Mutating a minibinder against a cupin type-2 domain-containing protein

The site on this cupin type-2 domain-containing protein is built largely from β-strands and their adjoining loops, with aromatic and aliphatic side chains lying among charged and polar ones. The chemical problem for an 84-residue minibinder was to fit that mixed surface while compensating any polar groups it took away from water.

Target sequence: MLTPATVGSTSGFMGVAIVQPGDRIGEHYHPYSEEFVYVVCGELEVDLDGEPHPLRPEQGLMIPINMRHRFRNVGNVEARIVFHLGPLAPRPALGHVDTEGTDTVAAAPADRAQVRS

Starting binder sequence: SDYEFFSEQEALQALASAAASGNFGYNGEFLRANIEEFEGLSDEEIEDKVRAALEEQGNPADERTVAAFVELIRFALKLLEENQ

The predicted pose of the binder on its target:
């Protein structure tokens, strides 16, 4: 995997995200990065600024900088995506802004999906 | 700046193009430095390296996931060649 730690720079990194049935990648945005997504398997819906869109295997998506998004596994099997984020934030902590818990809804697990890079 | 969906025929190429352009267009020197380790390798050699890396990281190394990374690497190599 190409990562910031492996290469020592802010250009970009790729990863795999795994979402179990009924789980989600909680709503967030990337203040420095565009995100490109490719669906390997599973049935997902992506919420883009709150609007749901279906995503199915072999489909892709580009999410612009600062756009809020959430991935929900609406199927009954594990979902997996390959993604690229670039350019990167100066530090990893600045590259991801969680918004799942910012509304009036009681806090629930915002992200139970596994993310590996 | 708006979102964009890609069809099954375009999606892997869009991901690969973004990864290569991210290093070339905006900060392209980075991917070029990393992608050079794959120059001259056969498809089988690239696939073996991808599979090993995924397994080492504890990521799924199923055929479709490996194919996605291999296609990304192939596209990045093509862009590097075209920009020489």

All structures and outcomes here were computed from models of the interface, and none was measured. Each step mutated the baseline, meaning the best design up to that point. The first baseline was the starting design, which could not be placed on the target with confidence.

Step 1. Once Gln57 to Met was introduced, the predicted interaction between binder and target persisted essentially unaltered. The mutation replaced an amide in the binder's second helix with a hydrophobic thioether. Neither version had a reliable pose, so there were no contacts to interpret, and the baseline stayed.

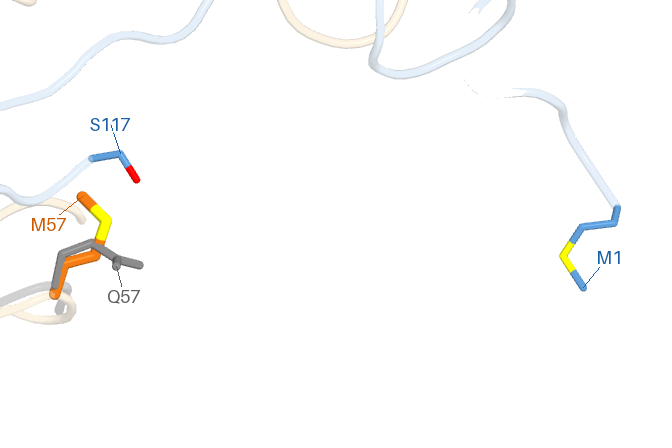
Binder Gln57 to Met, with the old side chain in gray, the new one in orange, and target Met1 and Ser117 in blue. These views use one predicted model apiece and draw its polar contacts as dashes; the discussion ignores those that don't recur across predictions.

Step 2. For the variant with Tyr3 to Met, Glu8 to His and Asp62 to Tyr, binding was expected to decrease relative to the baseline. Two loop positions and one in the binder's first helix changed, removing two negative charges. Placement remained uncertain, and no single mutation could be blamed. All three were dropped.

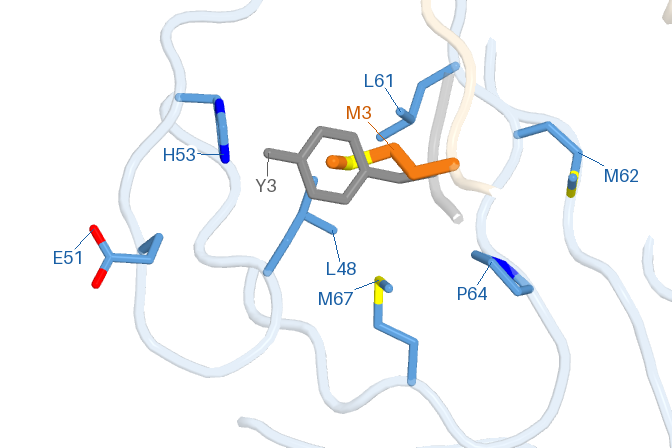
Binder Tyr3 to Met, with target residues including Leu48, His53 and Met67.

Step 3. As for Phe30 to Glu, the mutant was predicted to bind much like the baseline. Exchanging an aromatic ring for a carboxylate in this binder loop still left the complex poorly defined, and the mutation was not kept.

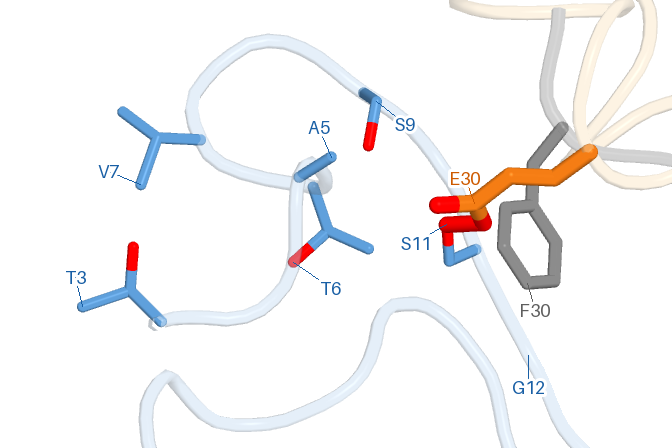
Binder Phe30 to Glu, with target residues including Thr6, Val7 and Ser9.

Step 4. With Gln57 to Glu, Ala68 to Arg and Leu72 to Ile, the modelled association seemed to hold. The binder's second and third helices each gained a charge, and one aliphatic side chain changed its branching. No dependable binding mode emerged, so the starting design remained the baseline.

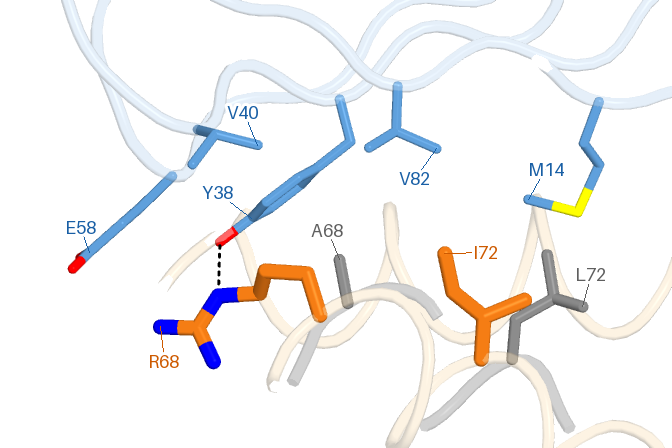
Binder Ala68 to Arg and Leu72 to Ile, with target Met14, Tyr38, Val40, Glu58 and Val82.

Step 5. Against the target, Glu8 to Gly made for a better predicted binder. A well-defined pose appeared, in which Gly8, in the binder's first helix, formed a backbone-to-backbone hydrogen bond with target Glu58. Removing the side chain may have let the main chains approach while also sparing a repulsion between two glutamates. Histidine here had given no such pose in step 2, consistent with a need for small size, although other mutations accompanied it. Gly8 entered the baseline.

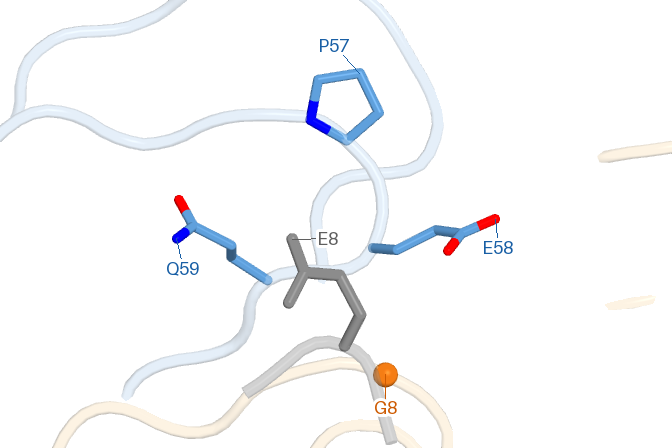
Binder Glu8 to Gly, with target Pro57, Glu58 and Gln59.

Step 6. The next mutation was Phe6 to Ala. Relative to the baseline, computed affinity was lowered. Phe6, in the binder's strand, had rested against target Gly60 and Leu61 and shared a backbone hydrogen bond with Gly60. With alanine the pose became uncertain again. Alanine can make the same backbone bond, so the ring's packing probably helped hold the paired strands together. Phe6 was retained.

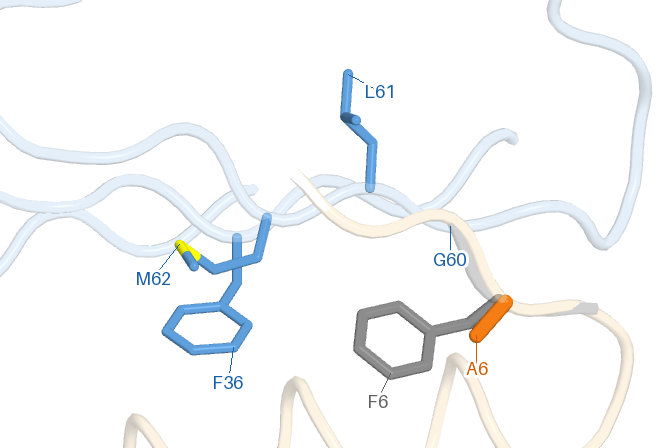
Binder Phe6 to Ala, with target Phe36, Gly60, Leu61 and Met62.

Step 7. Once Glu4 to Lys was introduced, the predicted interaction remained about as strong. Both residues hydrogen-bonded from the binder's strand to target Met62, backbone to backbone, which may explain why reversing the charge mattered little. Elsewhere, binder Arg64 gained a hydrogen bond to the backbone of target Val40, and binder Phe24 lost contact with target Glu34. The baseline was unchanged.

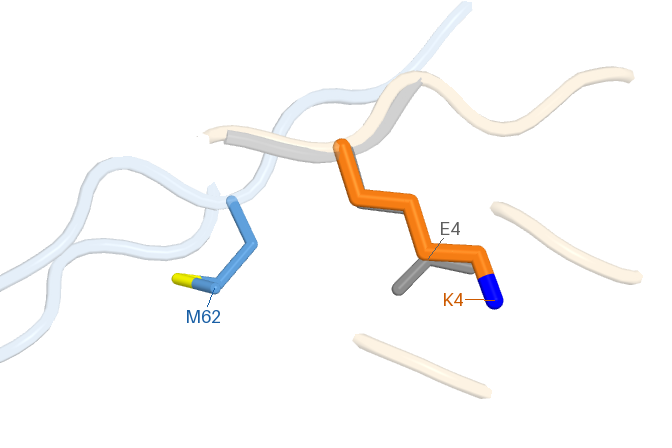
Binder Glu4 to Lys, with target Met62.

Step 8. For the variant with Tyr3 to Leu and Thr65 to Phe, binding was expected to fall below the baseline. Binder Tyr3, just ahead of the strand, had lain against target Leu48, His53 and Met67 and hydrogen-bonded to His53. Thr65, in the binder's third helix, had only grazed target Val16, Val40 and Arg80. The mutant could not be placed reliably. Losing the phenol, crowding at position 65, or both could have been responsible, and neither mutation was kept.

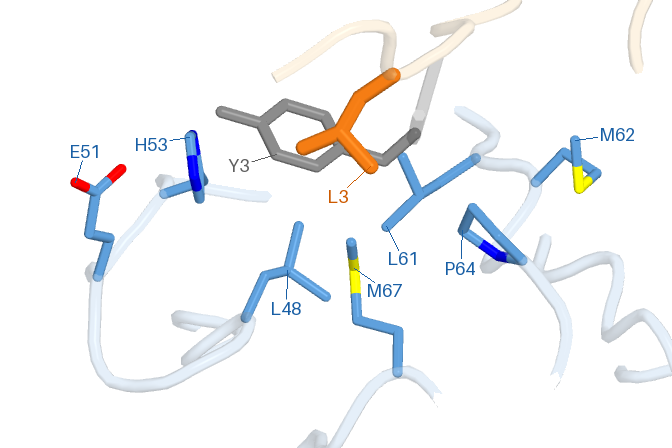
Binder Tyr3 to Leu, with target residues including Leu48, His53 and Met67.

Step 9. As for Phe24 to Tyr with Tyr26 to Trp, the mutant was predicted to bind about as tightly as the baseline. In this binder loop, residue 24 moved from target Glu34 and Phe36 to Gly86 and Pro87. Residue 26 gave up target Pro87 and only brushed Ser11 and Gly12. The loop seemed able to exchange partners with little net effect, and the baseline stood.

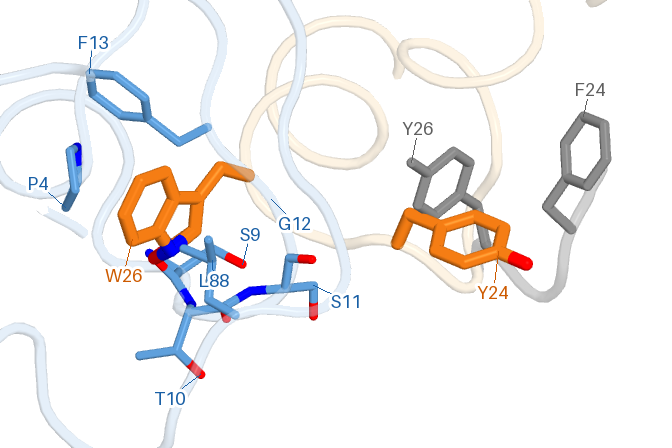
Binder Tyr26 to Trp and Phe24 to Tyr, with the old binder laid onto the new pose and target residues including Ser11, Gly12 and Leu88.

Step 10. With Ala67 to Arg and Leu72 to Ile, the modelled association seemed to improve. Both lie in the binder's third helix. Position 67 had no persistent target contact before or after, while residue 72 moved from target Val82 to Met14 as the pose shifted. Binder Leu15 exchanged target His84 for Val37 and Tyr38, binder Ala68 reached Tyr38, and binder Phe24 left target Glu34. The β-branched isoleucine may have reseated the helix on this hydrophobic surface. However, it was never tested alone and had brought no gain in the poorly placed variant of step 4. Both mutations joined the baseline.

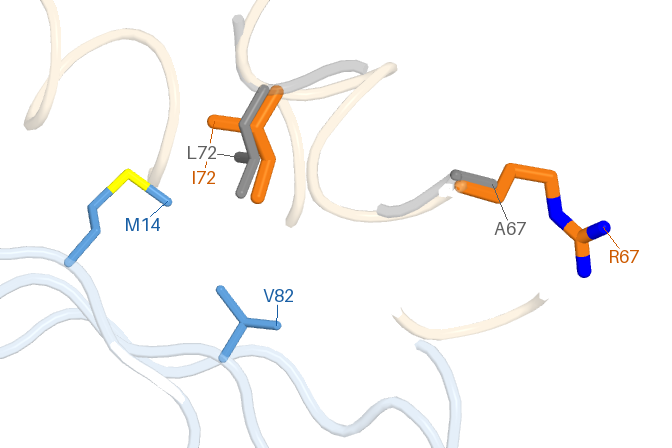
Binder Leu72 to Ile and Ala67 to Arg, with target Met14 and Val82.

Step 11. Against the target, Ala18 to Leu, Ser21 to Asn and Phe75 to Lys made for a far better predicted binder. In the binder's first helix, Leu18 kept alanine's partners, target Phe36 and His84, and Asn21 made a glancing new contact with target Thr10. Position 75, in the third helix, had no lasting contact in either form. Binder Phe6 gained target Phe36, binder Asn59 gained target Ile18, and binder Leu15 moved to target Met14 from Val37, Tyr38 and Val82. Leucine plausibly filled the space against the two rings more completely, but its share of the gain could not be separated. All three were carried forward.

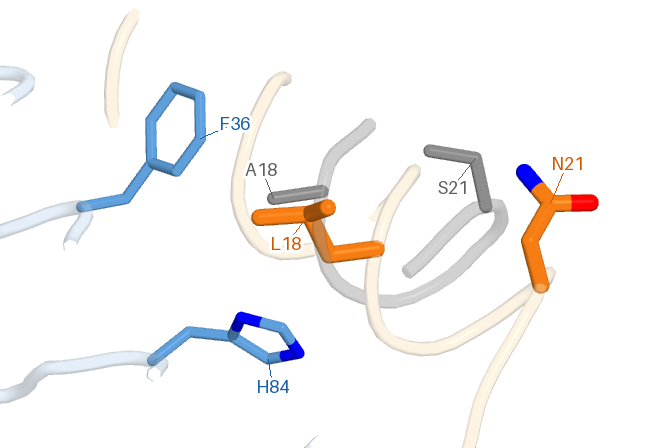
Binder Ala18 to Leu and Ser21 to Asn, with target Phe36 and His84.

Step 12. The next pair was Leu12 to Thr and Asn59 to Met. Relative to the baseline, computed affinity was sharply lowered. Residue 12, in the binder's first helix, still met target Tyr38, and loop residue 59 kept target Ile18 while adding Val16 and Arg116. The contacts alone did not explain the loss. A shorter, polar threonine may have covered the tyrosine ring less well, though methionine could also have contributed. Both were discarded.

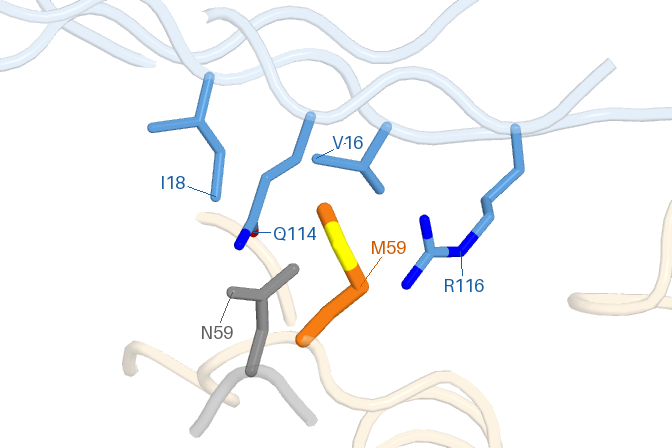
Binder Asn59 to Met, with target Val16, Ile18, Gln114 and Arg116.

Step 13. Once Phe5 to Ile and Gly22 to Glu were introduced, the predicted interaction weakened. Phe5, in the binder's strand, had nestled among target Leu48, His53, Leu55 and Leu61, whereas isoleucine only skimmed Gly60 and Leu61. In the binder loop, Glu22 added packing and hydrogen bonds with target Thr10 and His84. Elsewhere, binder Tyr3 and Pro60 gained contacts while Asn59 and Arg64 lost some. Removing the ring from its largely hydrophobic patch seemed the likelier cost, and the pair was dropped.

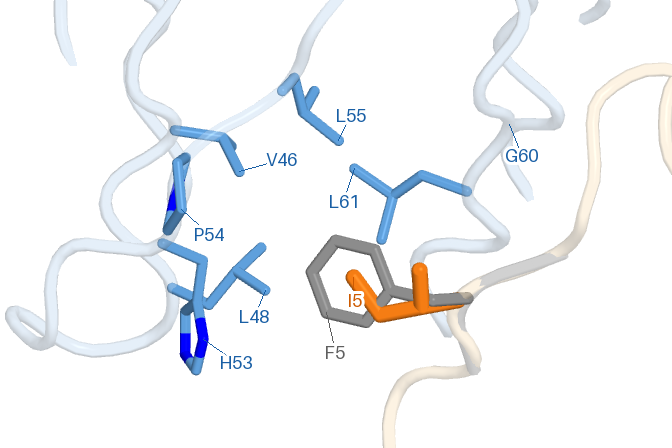
Binder Phe5 to Ile, with target residues including Leu48, His53, Leu55 and Leu61.

Step 14. For Gly22 to Glu alone, binding was expected to stay level with the baseline. Glycine had made no consistent contact, and glutamate hydrogen-bonded to target His84. The cost of desolvating and ordering a carboxylate may have cancelled that gain. The result pointed to Phe5 to Ile as the liability in step 13. Gly22 stayed.

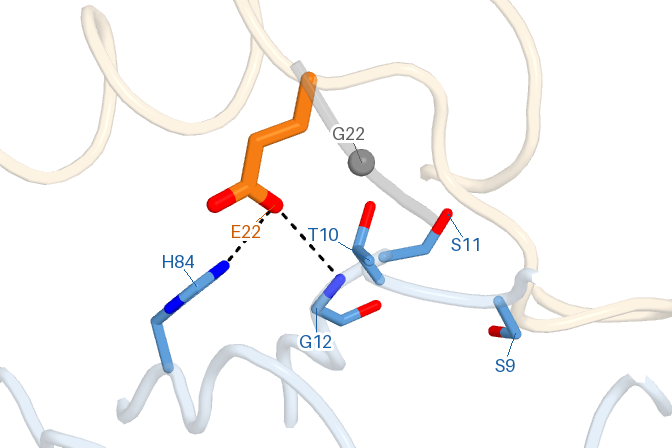
Binder Gly22 to Glu, with target Ser9, Thr10, Ser11, Gly12 and His84.

Step 15. As for Asp2 to Asn with Gly22 to Glu, the mutant was predicted to bind much as the baseline did. Near the binder's N-terminus, Asp2 had leaned on target Pro64, while asparagine only lightly touched Met62 and Pro64. Binder Glu22 lay against target His84 and hydrogen-bonded to it. The charge at position 2 appeared dispensable, and neither mutation was adopted.

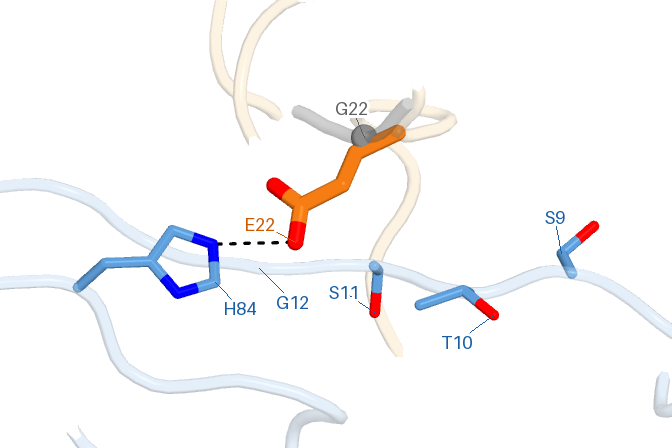
Binder Gly22 to Glu, with target His84 and the stretch from Ser9 to Gly12.

Step 16. With Glu4 to Lys and Ala68 to Ile, the modelled association seemed to hold. Binder residue 4 kept its backbone bond to target Met62, and residue 68 stayed against target Tyr38. Binder Ala11 lost its contact with Tyr38, as did binder Asn59 with target Ile18. The bulkier isoleucine may simply have redistributed packing around the tyrosine. The baseline was kept.

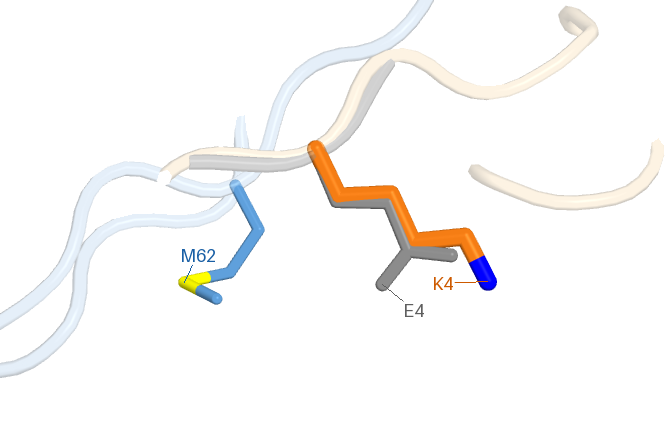
Binder Glu4 to Lys, shown beside target Met62.

Step 17. Against the target, Phe5 to Ile with Leu12 to Thr made for a far worse predicted binder. Binder Ile5 lost target Leu48 and Leu55 and made only faint contact with His53, Gln59, Gly60 and Leu61, while Thr12 remained on target Tyr38. Binder Pro60 replaced Asn59 on target Ile18, binder Arg64 left target Cys41, and a new backbone bond from binder Gly25 to target Met14 did not compensate. The loss exceeded that of step 13 and, together with step 12, implicated Thr12, though it was never tested alone. Neither mutation was kept.

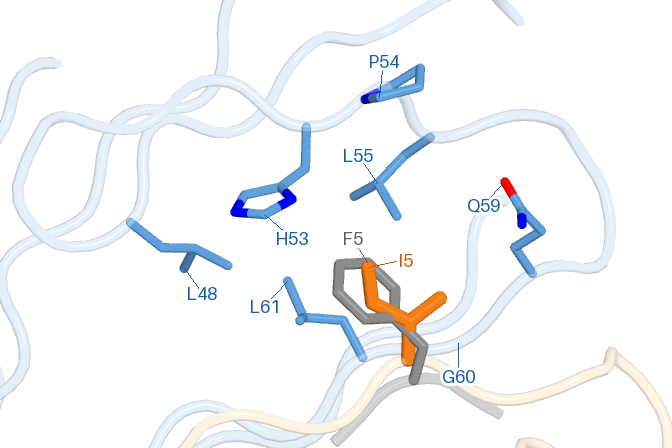
Binder Phe5 to Ile, with target residues including Leu48, His53, Leu55 and Gln59.

Step 18. Glu4 to Lys was then tried alone on the current baseline. Computed affinity was neither appreciably raised nor lowered. The main-chain bond to target Met62 survived, and binder Gly25 gained one to target Met14 without evident benefit. As in step 7, position 4 seemed to act through its backbone, and Glu4 remained.

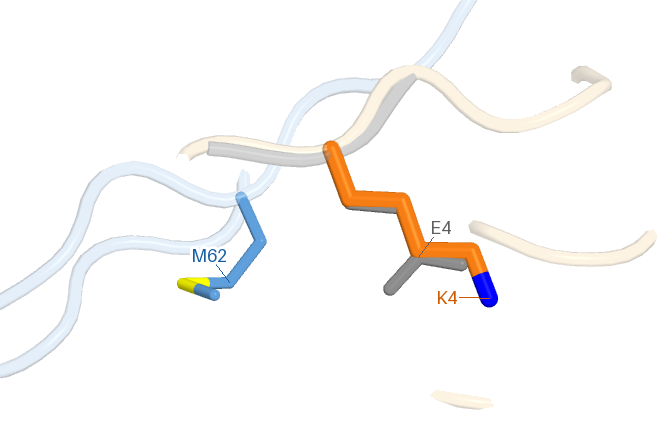
The Glu4 to Lys mutation in the binder, with target Met62.

Step 19. Once Glu4 to Lys and Gly22 to Glu were introduced together, the predicted interaction persisted at about the same strength. Binder Lys4 kept the backbone bond to target Met62, and binder Glu22 added packing and a hydrogen bond with target His84. Binder Phe24 lost contact with target Met14. Two individually neutral mutations stayed neutral in combination, and the baseline stood.

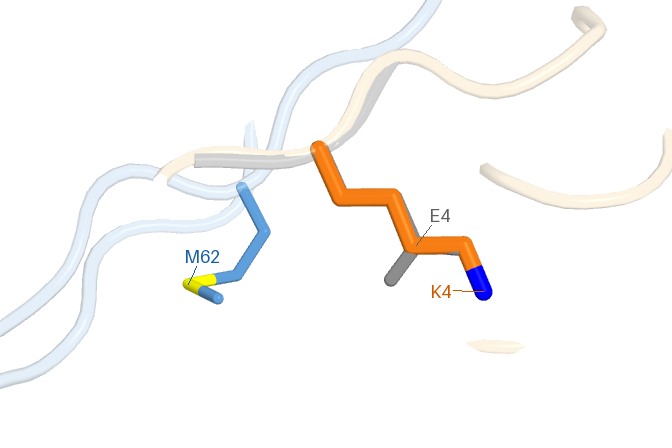
Binder Glu4 to Lys, drawn with target Met62.

The best design overall came from step 11 and carried Glu8 to Gly, Ala18 to Leu, Ser21 to Asn, Ala67 to Arg, Leu72 to Ile and Phe75 to Lys. It was predicted to bind far better than the starting design, with a confidently modelled interface.

Final binder sequence: SDYEFFSGQEALQALASLAANGNFGYNGEFLRANIEEFEGLSDEEIEDKVRAALEEQGNPADERTVRAFVEIIRKALKLLEENQ

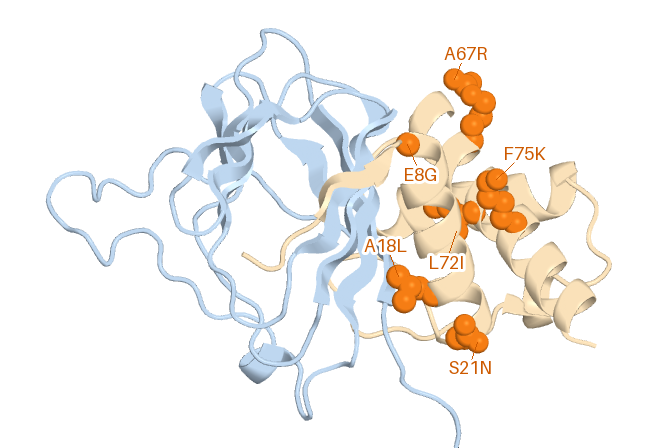
The whole final complex, with the target in pale blue, the binder in pale orange, and side chains that differ from the start as orange spheres.

For this target, the predictions favored a binder that paired a short strand with the target's backbone and supported it with aromatic side chains. Binder residues 4, 6 and 8 hydrogen-bonded to the main chain of target Met62, Gly60 and Glu58, respectively. Position 8 did best as glycine, the one mutation that helped in isolation, while position 4 accepted either charge. Phenylalanine was favored at position 5, against target Leu48, His53, Leu55 and Leu61, and at position 6, against target Phe36 and Gly60 to Met62. Binder Tyr3 probably extended this aromatic anchor.

The predictions also favored hydrophobic helix faces over the target's strands: binder Leu12 on target Tyr38, Leu18 on target Phe36 and His84, Leu15 and Ile72 on target Met14, and Phe69 on target Met14, Val16 and Val82. Support for these came from combined mutations or from contacts alone, so their individual contributions were less certain.

The changes to avoid, by these predictions, were replacing the strand's aromatic rings with smaller aliphatic groups and, probably, putting a short polar side chain at binder position 12. Extra hydrogen bonds from binder loop residues 22 and 25 brought no predicted gain and did not make up for lost hydrophobic packing.